# Nanobody design against a Lutimonas lipocalin

The target is a lipocalin family protein from Lutimonas: MKKIKYMLIMFVALTTAVSCTDDGTDDVNPIIGTWVLSESAEGIEISLEATFHENNKGTMVATVSFAGESASENSSFSWSTEGDQLTMTMEGETEVSTYLIVGNKLTITDDEGEITVLTRA

The starting nanobody, numbered sequentially along its chain: QVQLQESGGGLVQAGGSLRLSCAASGHIDSILIVGWFRQAPGKEREFVGAISWRGGSTSYADSVKDRFTISRDNAKNTVYLEMNNLKPEDTAVYYCAALSFNPFRLLRGSPFDYWGQGTQVTVSS

Co-folded model of the target and the binder:
């Protein structure tokens, strides 16, 4: 049994999705896969691993380390893309962002203009 | 949602002591870290110290190390900042803040999602 606790908010996003497309038999969305981010501030280390699965589902693992202690939380989300827009829903809350994939980088810009860059794992 | 309320600020003489409280309510099980910050007039907000919510481990800014102590009362869902040997330069509005897990959000210079309204501490000569 998992307890998932958080408040949502916001994100960052971008201009356009890049994909290689074929005639009807290749539906792989380039966002599918695992993306990672690490940040540190104030002696706190945060890592985020987001996996976008087929069928518009995903999982996210966040790990927080501080003063020799660490904790991890797992979350499930749903997602969709339309043009350069990424919609994510988790625990009944929905966020819409602009996203851009260039090479191994996923850049997400939220509606306040905050930018997050993740790297393909 | 987490709500934080600071209390215990006031006027104190240099060399004195004061204890601030940060009472947490709401979805407190989501809290991972509680931090203390302060902001003096005309200065940027600065980190004072933090405590892990469950484990109780602490870390402090160098400027207050050895004078300030952070602790938690599990039964009251309250974090304390005990300030000893206070100096005029400790005069500031003191804020507590909570970091909780938020998978939609990245760090924006400070990983803390929830903030109290602050309590004034004034240290006179």
């Amino acid at each position: 049994m998992k307890k998932i606790k958080y408040m949502l908010i916001m994100f960052v996003a971008l201009t356009t999705a890049v994909s290689c497309t074929d005639d009807g038999t290749d539906d792989v969305n380039p966002i599918i896969g695992t993306w990672v981010l690490s940040e540190s501030a104030e002696g706190i280390e945060i890592s985020l691993e987001a996996t976008f699965h087929e069928n518009n589902k995903g999982t996210m693992v966040a790990t927080v380390s501080f003063a020799g202690e660490s904790a991890s939380e797992n979350s499930s989300f749903s997602w969709s893309t339309e043009g350069d827009q990424l919609t994510m829903t988790m625990e009944g809350e929905t966020e819409v962002s602009t996203y851009l994939i260039v090479g191994n980088k996923l850049t997400i810009t939220d509606d306040e203009g905050e930018i997050t860059v993740l790297t393909r794992a | 949602q987490v709500q934080l309320q600071e209390s215990g600020g006031g006027l104190v003489q240099a060399g004195g002591s004061l204890r601030l409280s940060c009472a947490a309510s709401g979805h407190i099980d989501s809290i991972l870290i509680v931090g203390w910050f302060r902001q003096a007039p005309g200065k940027e907000r600065e980190f004072v110290g933090a405590i892990s919510w469950r484990g109780g481990s602490t870390s402090y800014a160098d400027s207050v190390k050895d004078r300030f102590t952070i602790s938690r009362d599990n039964a009251k869902n309250t974090v304390y900042l005990e300030m000893n040997n206070l100096k005029p330069e400790d005069t500031a509005v003191y804020y507590c803040a909570a970091l909780s897990f938020n998978p939609f959000r990245l760090l924006r210079g400070s990983p803390f999602d929830y903030w109290g309204q602050g309590t004034q501490v004034t240290v006179s000569s």

All structures and binding effects here are predicted by computer, not measured in a laboratory.

## CDR3 and the methionine patch

What follows from swapping the nanobody's Asp29 to Ser in CDR1 and Phe104 to Trp in CDR3?

Result: Affinity is expected to stay about level, so the starting design remains the template, the best design so far. Neither residue at 29 touches the target consistently. Trp104 keeps phenylalanine's contacts with target Met88, Met90 and Glu95, adds Thr89 and Glu93, and hydrogen-bonds to the Met90 backbone. The pose shifts, and these additions bring no net benefit.

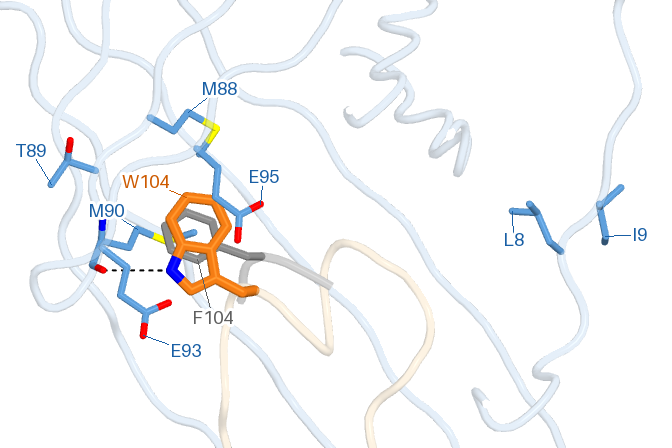
Phe104 to Trp near target Met88, Met90 and Glu95, with the old side chain gray, the new one orange and target residues blue. Dashes in these pictures mark polar contacts in a single prediction; the text counts only contacts that most of the models share.

What if Phe104 to Trp comes with Pro111 to Phe, also in CDR3?

Result: This candidate is expected to enhance affinity and becomes the template. The pose shifts, and Trp104 again bonds to the target's Met90 backbone. Pro111 meets only target Ile46, whereas phenylalanine spreads across Glu39, Ser40, Ala41, Ile44 and Ile46. That broader cover plausibly helps, though neither swap is tested alone.

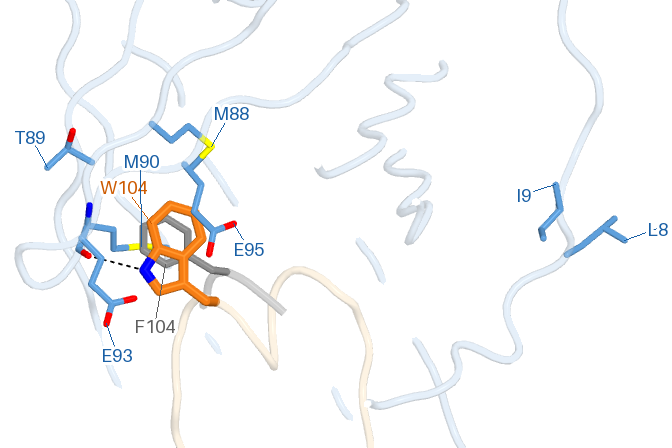
Phe104 to Trp beside target Met88, Met90, Glu93 and Glu95.

Does swapping CDR3's Arg108 to Lys matter?

Result: Lysine is expected to enhance affinity and is carried forward. It keeps arginine's salt bridges to target Glu95 and Asp110 and also rests against Asp110, while a backbone hydrogen bond to target Lys3 disappears. Binder Trp104 gains contact with target Thr89. The smaller positive group may fit these acids more comfortably.

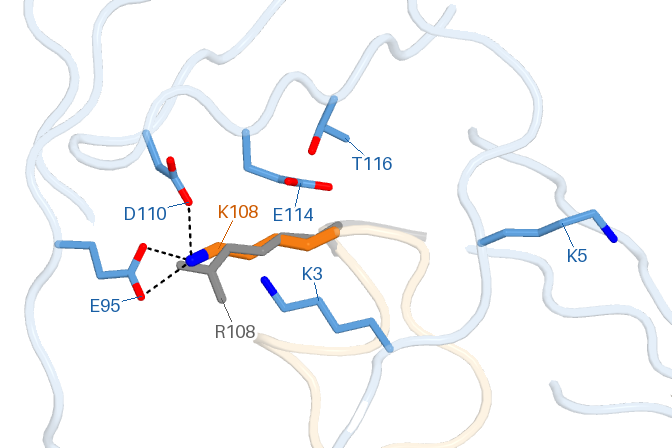
Arg108 to Lys near target Lys3, Glu95 and Asp110.

## CDR2 and the nonpolar contacts of CDR3

How does the template respond to Ser52 to Pro in CDR2 with Leu99 to Ala in CDR3?

Result: The pair is expected to reduce affinity and is dropped. Proline still touches target Phe66 but lacks the hydroxyl that bonds to Glu69, and binder Ser57 loses its hold on Glu69 too. Alanine falls short of leucine's target partners, Ile44 and Val64. Either loss could be responsible.

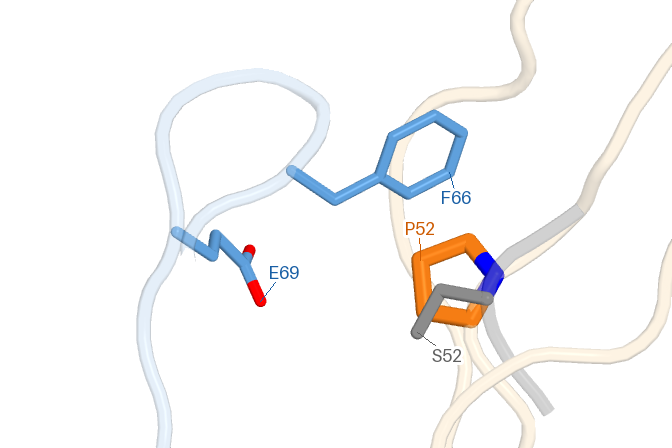
Ser52 to Pro beside target Phe66 and Glu69.

What does Leu107 to Phe do in CDR3?

Result: This swap is expected to reduce affinity, so leucine stays. The ring retains target Leu48, Met60 and Met88 and reaches Ile108 and Leu118, but the backbone hydrogen bond to Thr116 is lost. Accommodating the ring may displace the loop, costing more than the extra nonpolar contact returns.

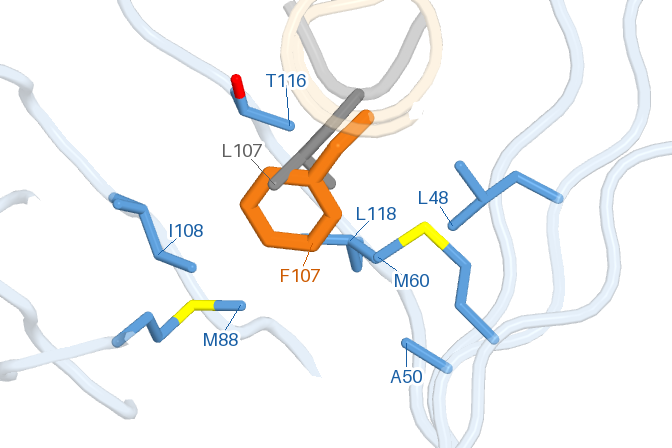
Leu107 to Phe among target Leu48, Met60, Met88, Thr116 and Leu118.

What comes of Ser52 to Tyr in CDR2 together with Phe111 to Pro in CDR3?

Result: Together they are expected to reduce affinity, and the template stands. Tyrosine lies against target Phe66 and Glu69 and makes backbone hydrogen bonds there, but binder Ser57 loses its own backbone bond to Glu69. Proline keeps only target Ile46 from phenylalanine's broad footprint. The uncovered surface is a likely cost, though tyrosine may contribute.

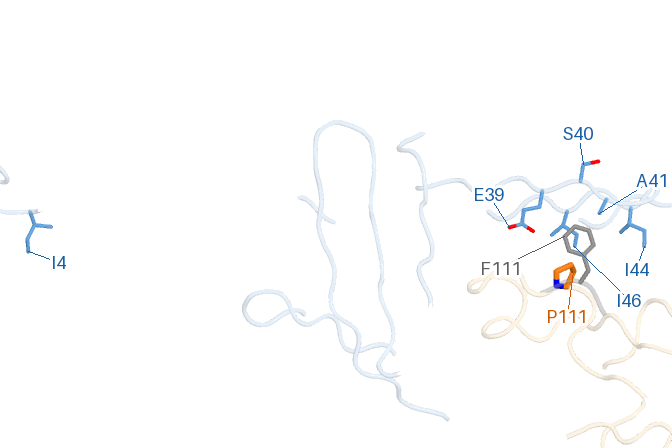
Phe111 to Pro near target Glu39, Ser40, Ala41, Ile44 and Ile46.

How do Leu106 to Ile and Phe111 to Thr fare in CDR3?

Result: The candidate is expected to reduce affinity and is set aside. Residue 106 trades target Ile46 for Leu48 and Ala62. Threonine, like proline, touches only Ile46. Both small replacements at 111 accompany a decline, suggesting that this stretch of target strand suits a large ring, although each comes with another swap.

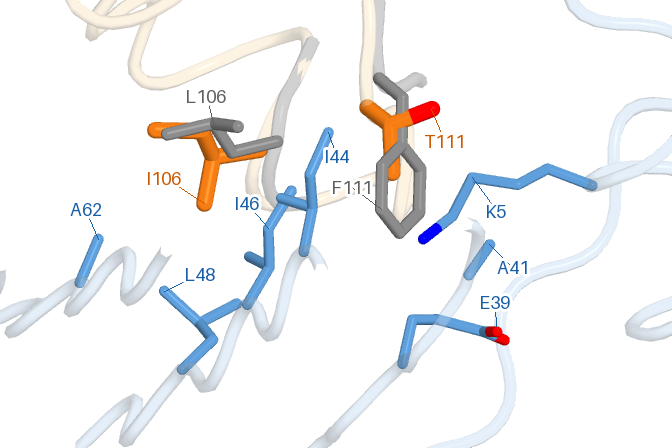
Phe111 to Thr and Leu106 to Ile near target Ile44, Ile46, Leu48 and Ala62.

## Around target Ile44, Phe66 and Glu73

What happens with Ala50 to Leu in CDR2 and Phe112 to Asn in CDR3?

Result: These swaps are expected to reduce affinity sharply and are discarded. In the template, Ala50 sits against target Phe66 and Phe112 against Ile44. The candidate has no reliable modelled placement, so its contacts cannot explain the outcome. Crowding by leucine and loss of the aromatic ring are both possibilities.

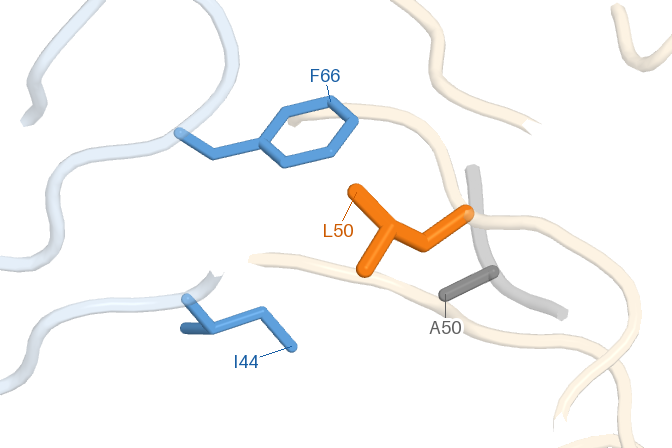
Ala50 to Leu near target Ile44 and Phe66.

What about Phe112 to Tyr on its own?

Result: Affinity is expected to be essentially unchanged, and the template keeps phenylalanine. Either ring leans on target Ile44, and the hydroxyl finds no target partner. Binder Trp104 loses contact with target Thr89 at no evident cost.

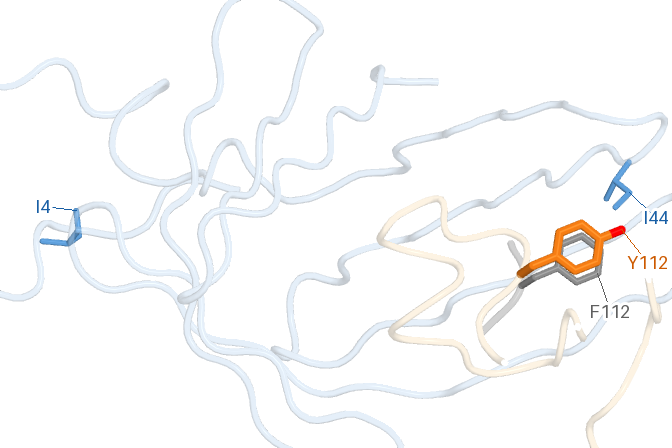
Phe112 to Tyr beside target Ile44.

What is the effect of Phe101 to Tyr with Pro103 to Val in CDR3?

Result: The combination is expected to reduce affinity and is not kept. Tyrosine preserves contact with target Ala62 and Glu73 and adds a hydrogen bond to the Glu73 backbone. Valine retains target Met90 and Glu91 but exchanges Ser75 for Met60, while binder Leu107 leaves target Leu48. The contacts give no clear cause; proline's rigidity may help shape the loop.

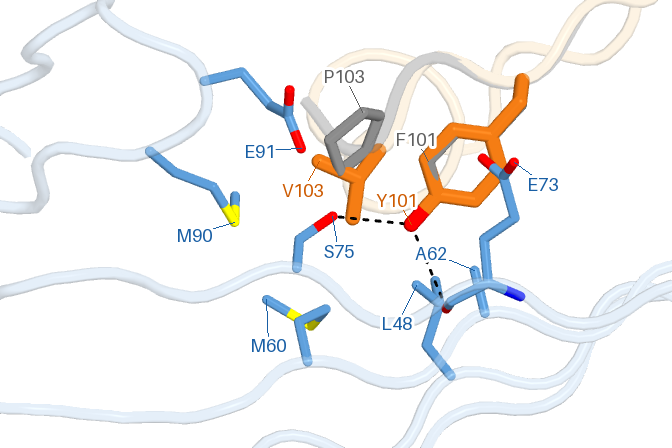
Phe101 to Tyr and Pro103 to Val near target Met60, Ala62, Glu73 and Met90.

Where do Ile33 to Gln in CDR1 and Phe101 to Met in CDR3 lead?

Result: They are expected to reduce affinity greatly, leaving the template in place. Polar glutamine keeps target Phe66 but gives up Ile44. Methionine stays with target Glu73 and moves from Ala62 toward Ala71 and Ser72. Binder Ser57 also loses its backbone bond to target Glu69. Poorer nonpolar packing at either site could contribute.

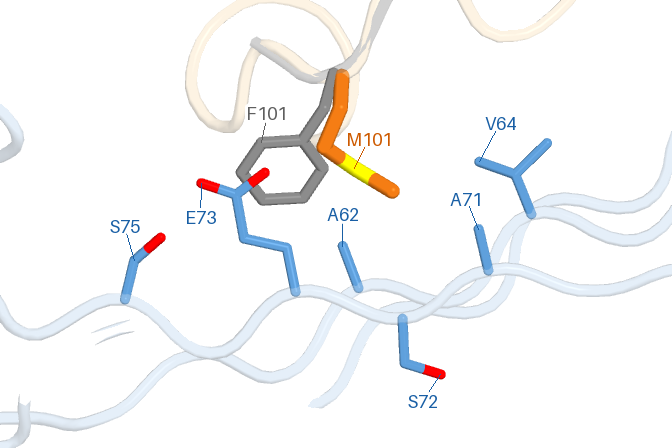
Phe101 to Met near target Ala62, Ala71, Ser72 and Glu73.

How does Ile33 to Leu in CDR1 behave alongside Trp104 to Asn in CDR3?

Result: This candidate is expected to reduce affinity substantially and is rejected. Leucine preserves contact with target Ile44 and Phe66. Asparagine replaces tryptophan's broad packing and Met90 backbone bond with a hydrogen bond to target Glu93. Abandoning the methionines seems the likelier cause, although binder Leu99 and Phe111 also lose contacts.

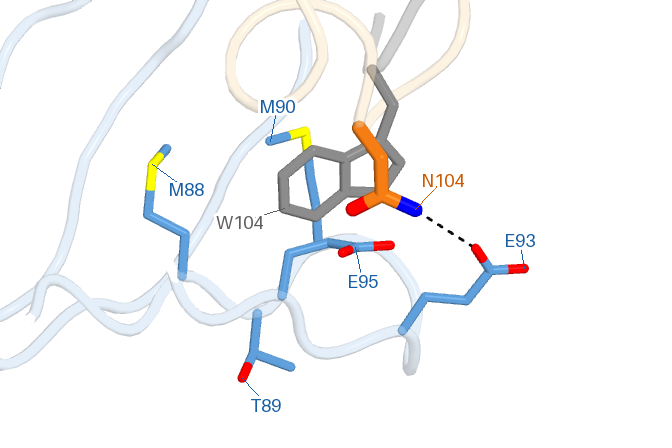
Trp104 to Asn near target Met88, Met90 and Glu93.

## Across the target's strands

What do Leu106 to Met and Ser110 to Val bring to CDR3?

Result: The pair is expected to enhance affinity and forms the new template. Methionine keeps target Ile46 and adds Leu48. Ser110 only grazes Ile46, and valine has no persistent target partner. Binder Phe101 gains target Val64, and binder Leu107 settles against Thr116. Flexible methionine may bridge the nonpolar residues well, but valine could also act through the loop's shape.

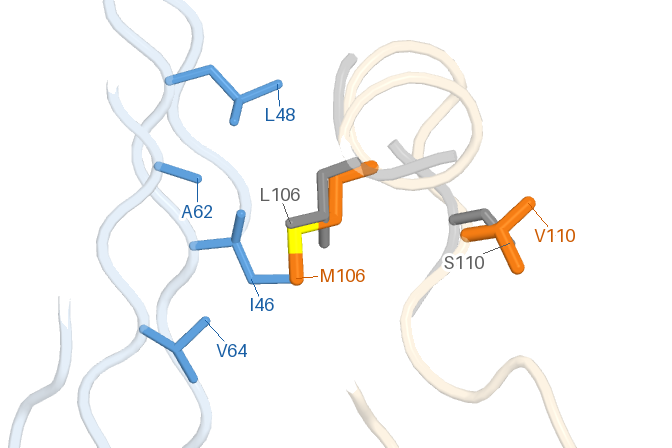
Leu106 to Met and Ser110 to Val near target Ile46 and Leu48.

How does CDR2 take Gly56 to Ala with Ser59 to Val?

Result: The swaps are expected to reduce affinity and are left behind. Residue 56 still just brushes target Glu69, and residue 59 still meets Phe66. However, binder Ser57 loses its packing and backbone bond with Glu69, suggesting that the bulkier neighbours disturb the loop.

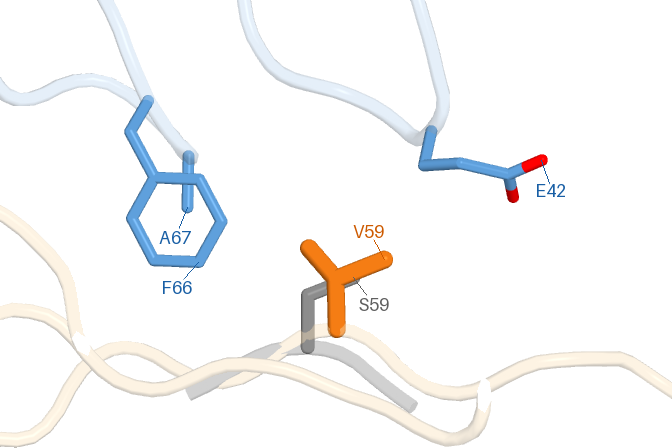
Ser59 to Val near target Phe66 and Ala67.

What follows from Phe101 to Glu and Trp104 to Leu in CDR3?

Result: The candidate is expected to reduce affinity by a wide margin, and the template holds. Glutamate gives up the ring's contacts with target Ala62, Val64 and Ala71 through Glu73, and places a negative charge near Glu73. Leucine keeps target Met90 and Glu95 but loses Met88, Glu93 and the backbone bond. Repulsion and diminished packing probably both count.

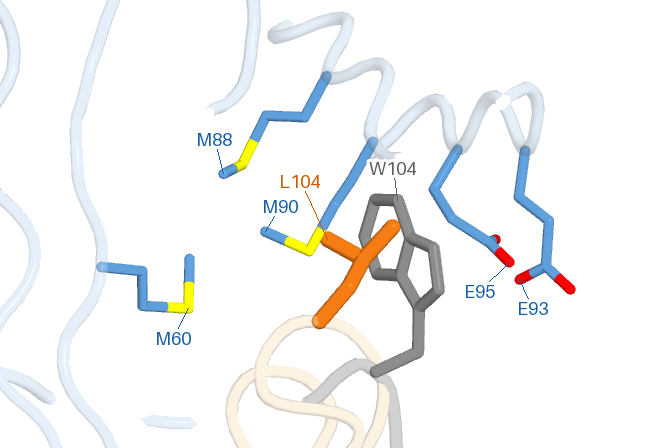
Trp104 to Leu near target Met88, Met90, Glu93 and Glu95.

## The whole interface

The best design carries Phe104 to Trp, Leu106 to Met, Arg108 to Lys, Ser110 to Val and Pro111 to Phe. It is expected to enhance affinity greatly over the start, and its interface is modelled with confidence.

Its sequence is: QVQLQESGGGLVQAGGSLRLSCAASGHIDSILIVGWFRQAPGKEREFVGAISWRGGSTSYADSVKDRFTISRDNAKNTVYLEMNNLKPEDTAVYYCAALSFNPWRMLKGVFFDYWGQGTQVTVSS

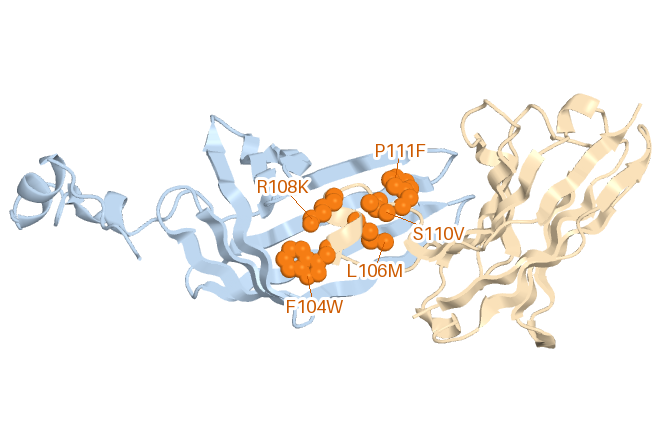
The final complex, with the target pale blue, the binder pale orange and side chains that differ from the start as orange spheres.

The predictions favor a CDR3 that lays large nonpolar side chains across the target's strands: Phe101 over Ala62 and Val64, Trp104 on Met88 and Met90, Met106 on Ile46 and Leu48, and Phe111 from Glu39 to Ile46. Target Ile44 is met by binder Ile33 and by either phenylalanine or tyrosine at 112. The clearest single-swap preferences are lysine over arginine at binder position 108, facing target Glu95 and Asp110, and leucine over phenylalanine at 107, whose backbone bonds to target Thr116.

In CDR2, the predictions favor small residues around target Phe66, with binder Ser52 and Ser57 bonding to Glu69. Paired swaps give less certain evidence, but argue against shrinking the binder's aromatic residues, adding bulk to CDR2, replacing its Pro103, or placing an acid beside target Glu73.